Biochemist: The target is a DUF4332 domain-containing protein from a Candidatus Lokiarchaeota archaeon.

Target sequence: MEIIKYLGDLLAEKLDIKPAAARGLLKLGIMDRFGPFKVLNQLNFNDYKEVIQHEVKNRLELLEISNIEAIIEWLINSLVENQSIITLGEV

Starting nanobody, numbered sequentially: EVQLVESGGGLVQAGGSLRLSCAASGSIAGITIMGWYRQAPGKQRVVVASILDTGRIDYSNSVKGRFTISRDNAKNTVYLQMNSLKPEDTAVYYCWLEDLDQTEYWGQGTQVTVSS

Modelled complex:
Amino acid sequence: MEIIKYLGDLLAEKLDIKPAAARGLLKLGIMDRFGPFKVLNQLNFNDYKEVIQHEVKNRLELLEISNIEAIIEWLINSLVENQSIITLGEV
Amino acid sequence: EVQLVESGGGLVQAGGSLRLSCAASGSIAGITIMGWYRQAPGKQRVVVASILDTGRIDYSNSVKGRFTISRDNAKNTVYLQMNSLKPEDTAVYYCWLEDLDQTEYWGQGTQVTVSS
């Protein structure tokens, strides 16, 4: 939860959309890969990386967002820099 | 305001079929997931099936192969076709949806009773 909030708030600023909608995009990417009932604290770094590289990318393409490759690279770098948030697990 | 209206519940004998429908009305920004939960007497509400806007479908193991979920995006309606019904399927069935802003909406529930 905390990593979704952190990355989502940054993504919202990048895309000029509401923070809730950006967090929703990340959550939808997770649901696209694992289903809507996956417990988020069971996801590890590689799970988030794969979701960003594939499922979130697909969602951005559906929204016809420009510069998707740069956004995905930026999200991955932000994930790497904030890996410790993932290990907090519950929020 | 969004309202979910369920229909199609009732009493049926084991081995029979029912089709549940749930129509969403009101101003909805965009529906990302729709689904069904059920709650048997004295038990917790548990997931039955879900369908994403992308078409991804997920079933609980207890209903897989017997139930089929579908949605009509033009009507904002989700369906649950329930075949080969068993007494253990007896429960109140709730439709559920989530919009782009992660707001959850729940129906009032419809009773399904499967007699032996």
């Amino acid at each position: 939860m905390e990593i979704i909030k952190y990355l989502g708030d940054l993504l919202a600023e990048k895309l000029d959309i509401k923070p809730a909608a950006a967090r929703g995009l990340l959550k939808l990417g997770i649901m696209d890969r694992f289903g809507p009932f996956k417990v988020l604290n069971q996801l590890n770094f590689n799970d988030y990386k794969e979701v960003i590289q594939h499922e979130v990318k697909n969602r951005l393409e559906l929204l016809e967002i420009s510069n998707i490759e740069a956004i995905i690279e930026w999200l991955i770098n932000s994930l790497v820099e904030n890996q410790s948030i993932i290990t907090l697990g519950e929020v | 305001e969004v309202q979910l209206v369920e229909s199609g519940g009732g009493l049926v004998q084991a081995g029979g079929s029912l089709r549940l429908s749930c129509a969403a009305s009101g101003s909805i920004a965009g529906i990302t997931i729709m689904g069904w939960y059920r709650q048997a007497p004295g038990k917790q509400r548990v997931v039955v099936a879900s369908i994403l806007d992308t078409g991804r479908i997920d079933y609980s193991n207890s209903v897989k192969g017997r139930f089929t979920i579908s949605r009509d995006n033009a009507k904002n309606t989700v369906y649950l076709q329930m075949n080969s019904l068993k007494p253990e399927d007896t429960a109140v069935y709730y439709c559920w949806l989530e919009d782009l802003d992660q707001t959850e909406y729940w129906g009032q529930g419809t009773q399904v009773t499967v007699s032996s």

Structural biologist: All the structures and outcomes here are computed predictions, not measurements.

Biochemist: What does Arg56Tyr + Leu100Glu do to the binder?

Structural biologist: It ranks worse, with no reliable pose. In CDR2, Arg56 hydrogen-bonds to the backbone of target Asp32 and Arg33, while Leu100 in CDR3 only grazes the target. Either swap could be responsible.

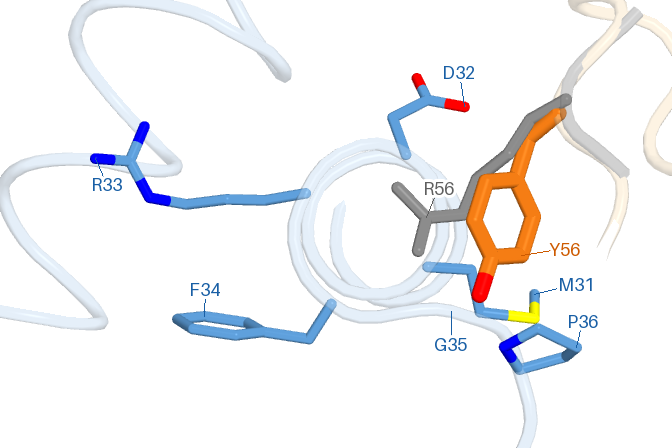
Arg56Tyr overlaid on the parent's pose near target Met31 to Pro36, with the old side chain gray, the new orange and the target blue. Throughout, dashed lines are the polar contacts of just the one model drawn; the discussion ignores those that don't recur across predictions.

Biochemist: And Leu52Tyr, in CDR2?

Structural biologist: That is a predicted loss. Leu52 rests against target Met31, and with tyrosine the complex becomes uncertain. The ring may be too bulky there.

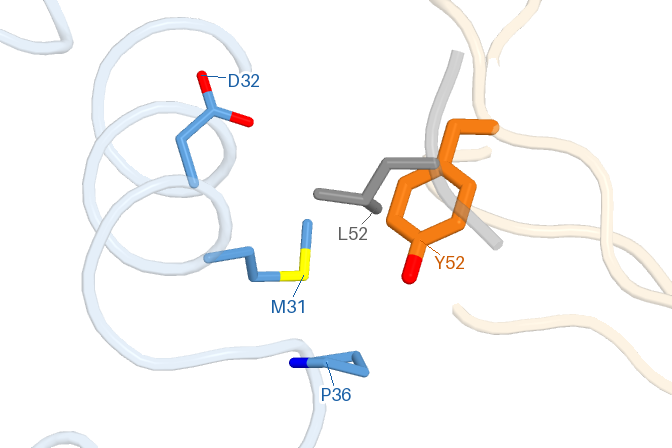
Leu52Tyr beside target Met31, Asp32 and Pro36.

Biochemist: How about Leu100Ile + Asp101Glu, in CDR3?

Structural biologist: A large predicted gain, so this becomes the parent. Both old residues hardly reach the target. Now Ile100 packs against target Ala21, Gly24 and Leu28, while Glu101 forms a salt bridge with target Lys18 and contacts Ala20 and Ala21. This variant alone cannot divide the credit.

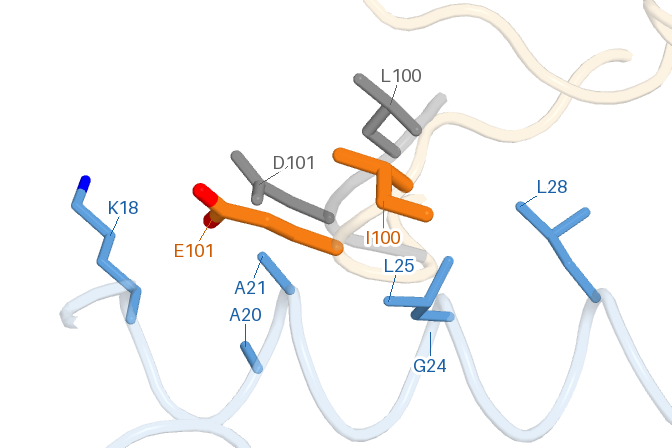
Leu100Ile + Asp101Glu with target Lys18, Ala20, Ala21, Gly24 and Leu28.

Biochemist: What happens with Leu52Arg?

Structural biologist: It scores far below the parent, and no dependable pose emerges. A long, charged side chain probably makes a poor partner for the nonpolar target Met31.

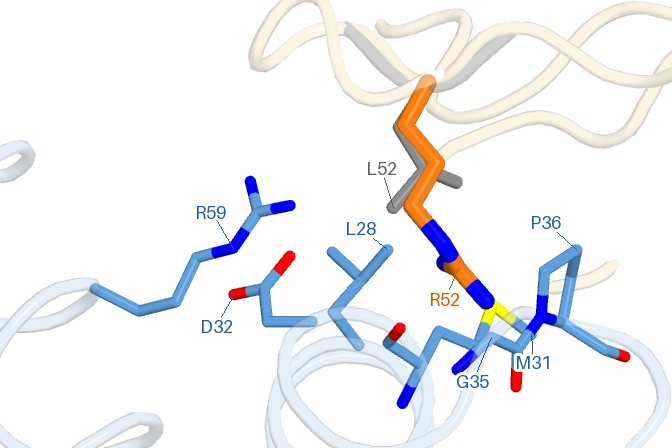
Leu52Arg laid onto the parent's pose, near target Met31, Asp32 and Arg59.

Biochemist: And Thr54Ile, in CDR2?

Structural biologist: It ranks better and is carried forward. Threonine only brushes target Asp32 and Arg59, whereas isoleucine packs against Asp32, and binder Arg56 picks up a hydrogen bond to the target's Arg33 backbone. The slightly larger side chain may seat the loop more snugly.

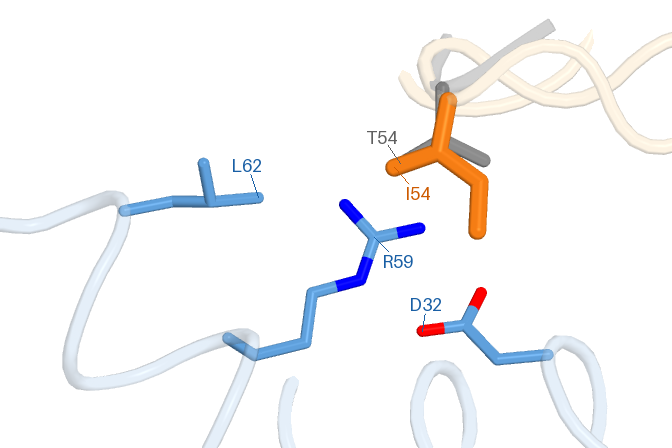
Thr54Ile with target Asp32, Arg59 and Leu62.

Biochemist: What about Ile100Phe?

Structural biologist: This one scores below the parent. The ring keeps target Ala21 and Leu28 and reaches Leu63, but leaves Gly24, and binder Glu101 loses target Ala20. Glycine exposes a shallow patch of helix, which an aliphatic side chain may fit more closely.

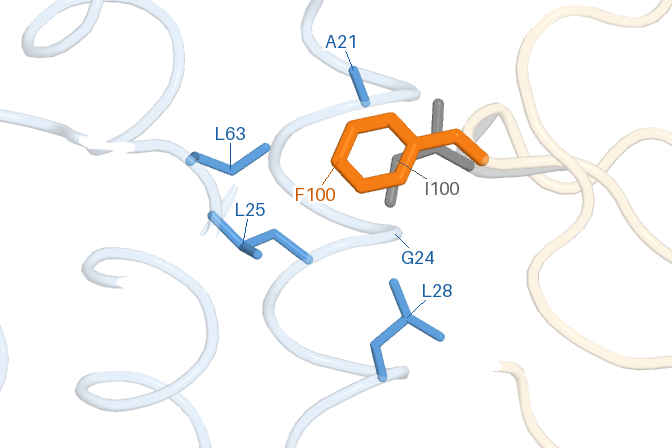
Ile100Phe among target Ala21, Gly24, Leu28 and Leu63.

Biochemist: And Ile100Leu, restoring the original residue?

Structural biologist: It ranks about level, so Ile100 stays. Leucine covers the same three target residues plus Leu25. Since either isomer serves, the earlier gain probably comes mainly from binder Glu101.

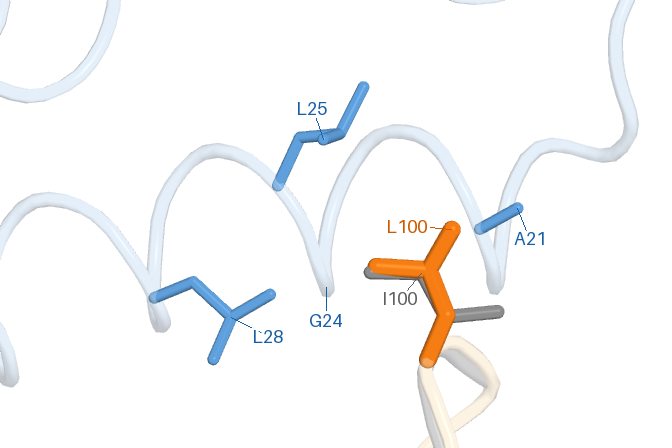
Ile100Leu against target Ala21, Gly24, Leu25 and Leu28.

Biochemist: How does Thr32Gln + Leu52Asp fare?

Structural biologist: It is a large predicted loss, without a trustworthy pose. In the parent, Thr32 of CDR1 lies against target Leu28, and Leu52 against target Met31. Both nonpolar surfaces would get more polar partners, but the two effects cannot be separated.

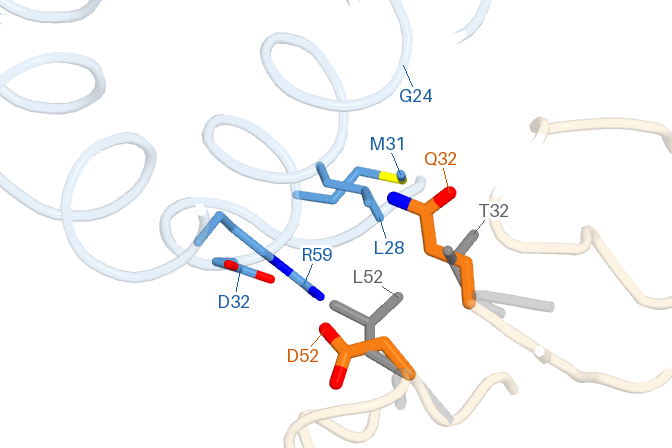
Thr32Gln + Leu52Asp superimposed on the parent's pose, near target Leu28 and Met31.

Biochemist: What does Ile54Phe do?

Structural biologist: The variant ranks worse. Phenylalanine gives up target Asp32 and lies against Arg59 and Leu62 instead. Extra hydrophobic bulk apparently does not make up for leaving the spot isoleucine fills.

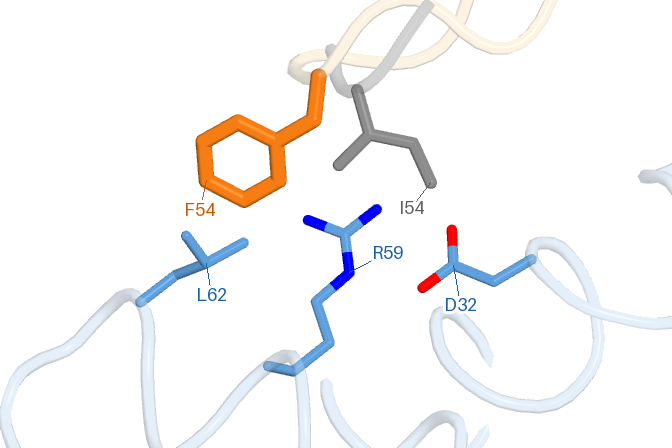
Ile54Phe with target Asp32, Arg59 and Leu62.

Biochemist: And Ile33Phe + Arg56Tyr?

Structural biologist: That scores far below the parent, with its placement unresolved. Ile33 in CDR1 normally touches target Pro36, and Arg56 runs along target Asp32 to Gly35, bonding to backbone. Both variants containing Tyr56 rank worse, which casts suspicion on it, but neither isolates it.

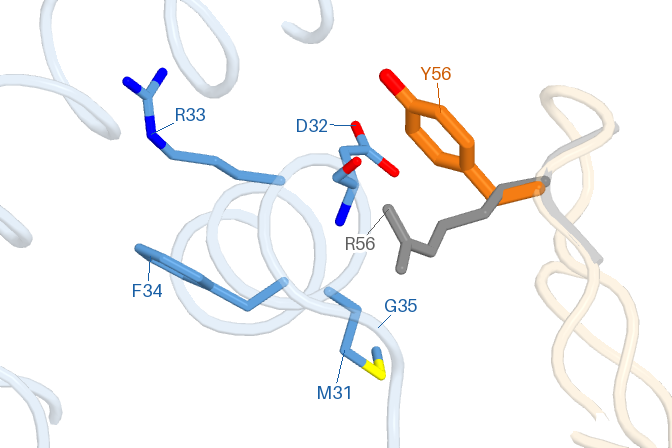
Arg56Tyr overlaid on the parent's pose, along target Met31 to Gly35.

Biochemist: What about Leu52Ser?

Structural biologist: The predicted loss is large. Serine holds no lasting contact with the target, so the packing on Met31 goes, as does binder Arg56's bond to the target's Arg33 backbone. With larger, charged and smaller replacements all ranking worse, this position seems to need leucine's size and nonpolar character.

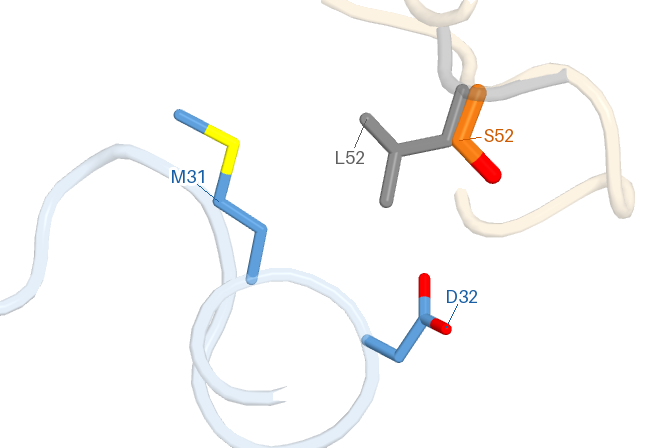
Leu52Ser near target Met31 and Asp32.

Biochemist: How does Asp58Lys, in CDR2, compare?

Structural biologist: It ranks far worse. Lysine sits against target Pro36 and Phe37 just as aspartate does, and binder Ser50 even adds a contact with Pro36. The contacts don't explain the drop, though the reversed charge may matter.

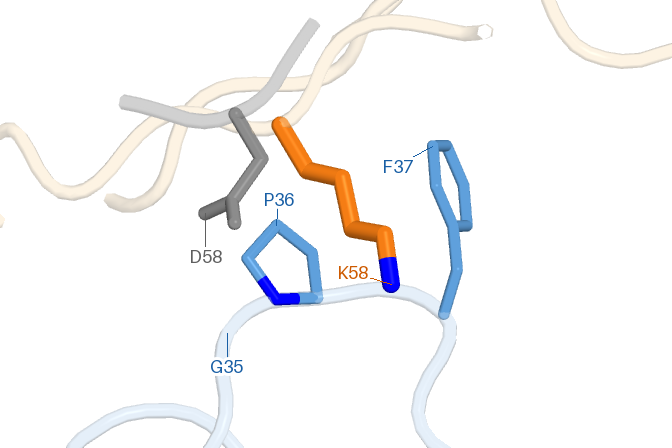
Asp58Lys beside target Gly35, Pro36 and Phe37.

Biochemist: And Glu98Asp, in CDR3?

Structural biologist: A predicted loss. Glu98 only just reaches target Lys27 in this parent, and aspartate, one carbon shorter, makes no consistent contact. Even a loose approach between opposite charges may be worth keeping.

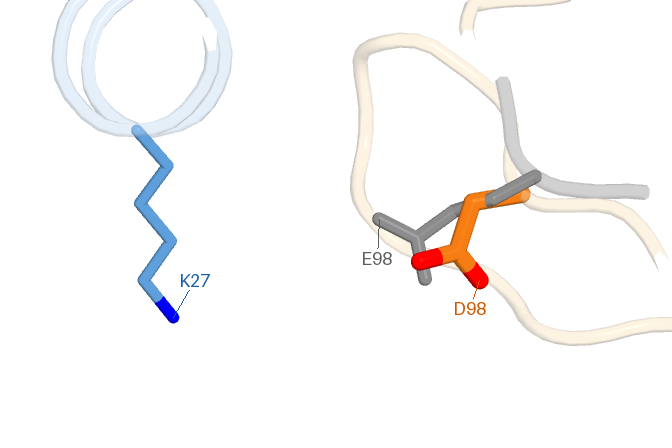
Glu98Asp near target Lys27.

Biochemist: What comes of Ile54Thr + Arg56Lys?

Structural biologist: It scores about the same, and the parent stays. Thr54 hydrogen-bonds to target Asp32, while Lys56 drops arginine's backbone bonds and keeps only target Gly35. Elsewhere, binder Ile33 trades target Pro36 for Leu28 and Met31, binder Ser50 gains Pro36, and binder Ile100 loses Ala21 and Gly24. These shifts may cancel, so Arg56's bonds do not look indispensable.

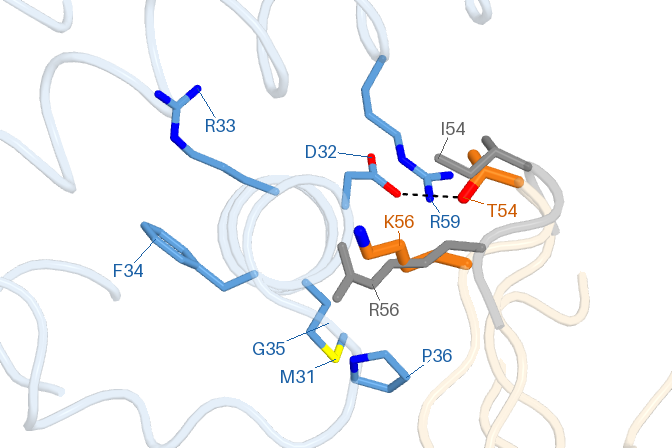
Ile54Thr + Arg56Lys with target Met31 to Pro36 and Arg59.

Biochemist: And Glu101Asp by itself?

Structural biologist: That ranks far worse. The salt bridge to target Lys18 survives, but the packing on Ala20 and Ala21 disappears, and binder Ile100 loses target Ala21, Gly24 and Leu28. Glutamate's extra carbon seems to let the loop reach the lysine while lying against the helix, which supports crediting Glu101 for the earlier gain.

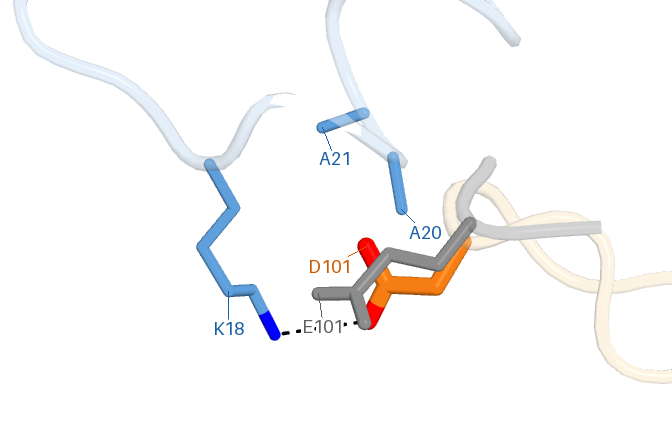
Glu101Asp with target Lys18, Ala20 and Ala21.

Biochemist: What does Asp58Glu do?

Structural biologist: It scores below the parent. Glutamate keeps target Pro36 and Phe37 and adds a hydrogen bond to the Phe37 backbone, while binder Ser50 gains Pro36. Those contacts give no reason for a loss. Both longer replacements rank worse, so a short side chain may simply fit better.

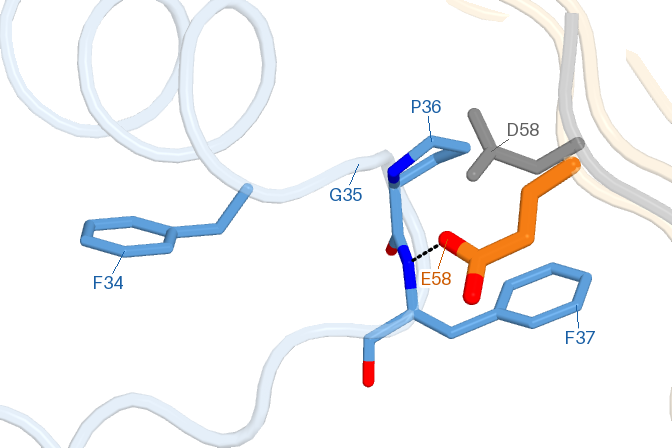
Asp58Glu along target Phe34 to Phe37.

Biochemist: How about Ile54Ser?

Structural biologist: The prediction is a loss. Serine replaces the packing against target Asp32 with a hydrogen bond. Water competes for such bonds, so it may be worth less than isoleucine's close fit.

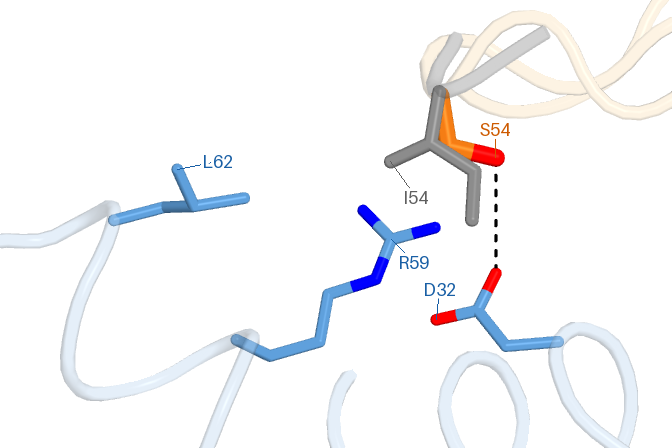
Ile54Ser near target Asp32, Arg59 and Leu62.

Biochemist: And Asp53Leu + Ile54Glu, in CDR2?

Structural biologist: The pair ranks far worse and yields no credible pose. It removes Asp53's salt bridge with target Arg59 and puts a negative charge where Ile54 meets target Asp32. Either could be costly.

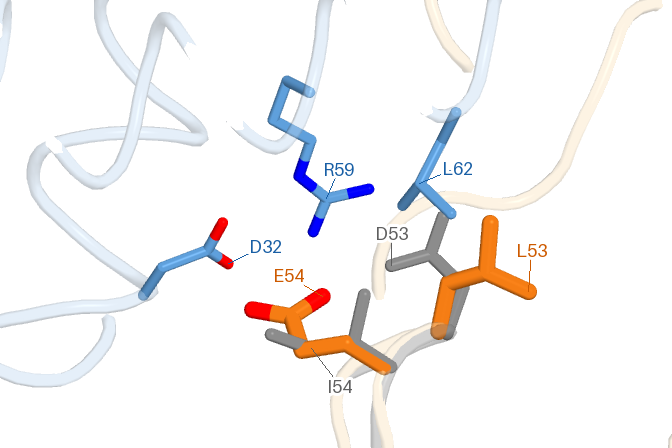
Asp53Leu + Ile54Glu laid onto the parent's pose, near target Asp32, Arg59 and Leu62.

Biochemist: What about Ser50Leu, in CDR2?

Structural biologist: It is a predicted gain and becomes the parent. Serine touches only target Phe37, while leucine spans Pro36 and Phe37, two rings that suit a nonpolar partner. Binder Leu52 also gains target Pro36, binder Ile33 moves from Pro36 to Met31, and binder Arg56 adds a bond to the target's Phe34 backbone.

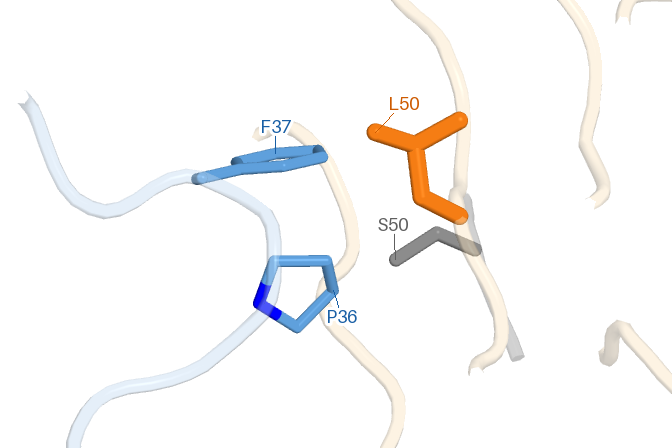
Ser50Leu against target Pro36 and Phe37.

Biochemist: Which design comes out best overall?

Structural biologist: That one, carrying Ser50Leu + Thr54Ile + Leu100Ile + Asp101Glu. It ranks far better than the start, with a confidently predicted interface, though whether it really binds is unknown.

Final sequence: EVQLVESGGGLVQAGGSLRLSCAASGSIAGITIMGWYRQAPGKQRVVVALILDIGRIDYSNSVKGRFTISRDNAKNTVYLQMNSLKPEDTAVYYCWLEDIEQTEYWGQGTQVTVSS

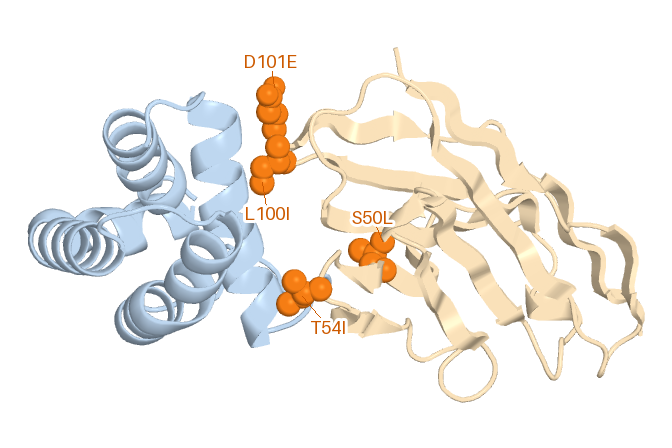
The final complex, target pale blue and binder pale orange, with side chains that differ from the start as orange spheres.

Biochemist: So what does this target want from a binder?

Structural biologist: The predictions favor medium-sized aliphatic side chains at the core: binder Leu50 and Leu52 over target Met31, Pro36 and Phe37, Ile54 against target Asp32, and isoleucine or leucine at 100 on the target helix around Gly24. Binder Thr32, Ile33, Val47 and Gln102 add contacts, but none is tested alone.

They also favor acids of the proper length: binder Glu101 for target Lys18, Glu98 for target Lys27, and the shorter Asp58 beside target Pro36 and Phe37. Binder Asp53 pairs with target Arg59, and Arg56 bonds to the target backbone, although lysine there is tolerated alongside Thr54.

They disfavor aromatic rings at binder positions 52, 54 and 100, charged or small polar residues at 52, serine at 54, lysine or glutamate at 58, and shortening either CDR3 glutamate to aspartate.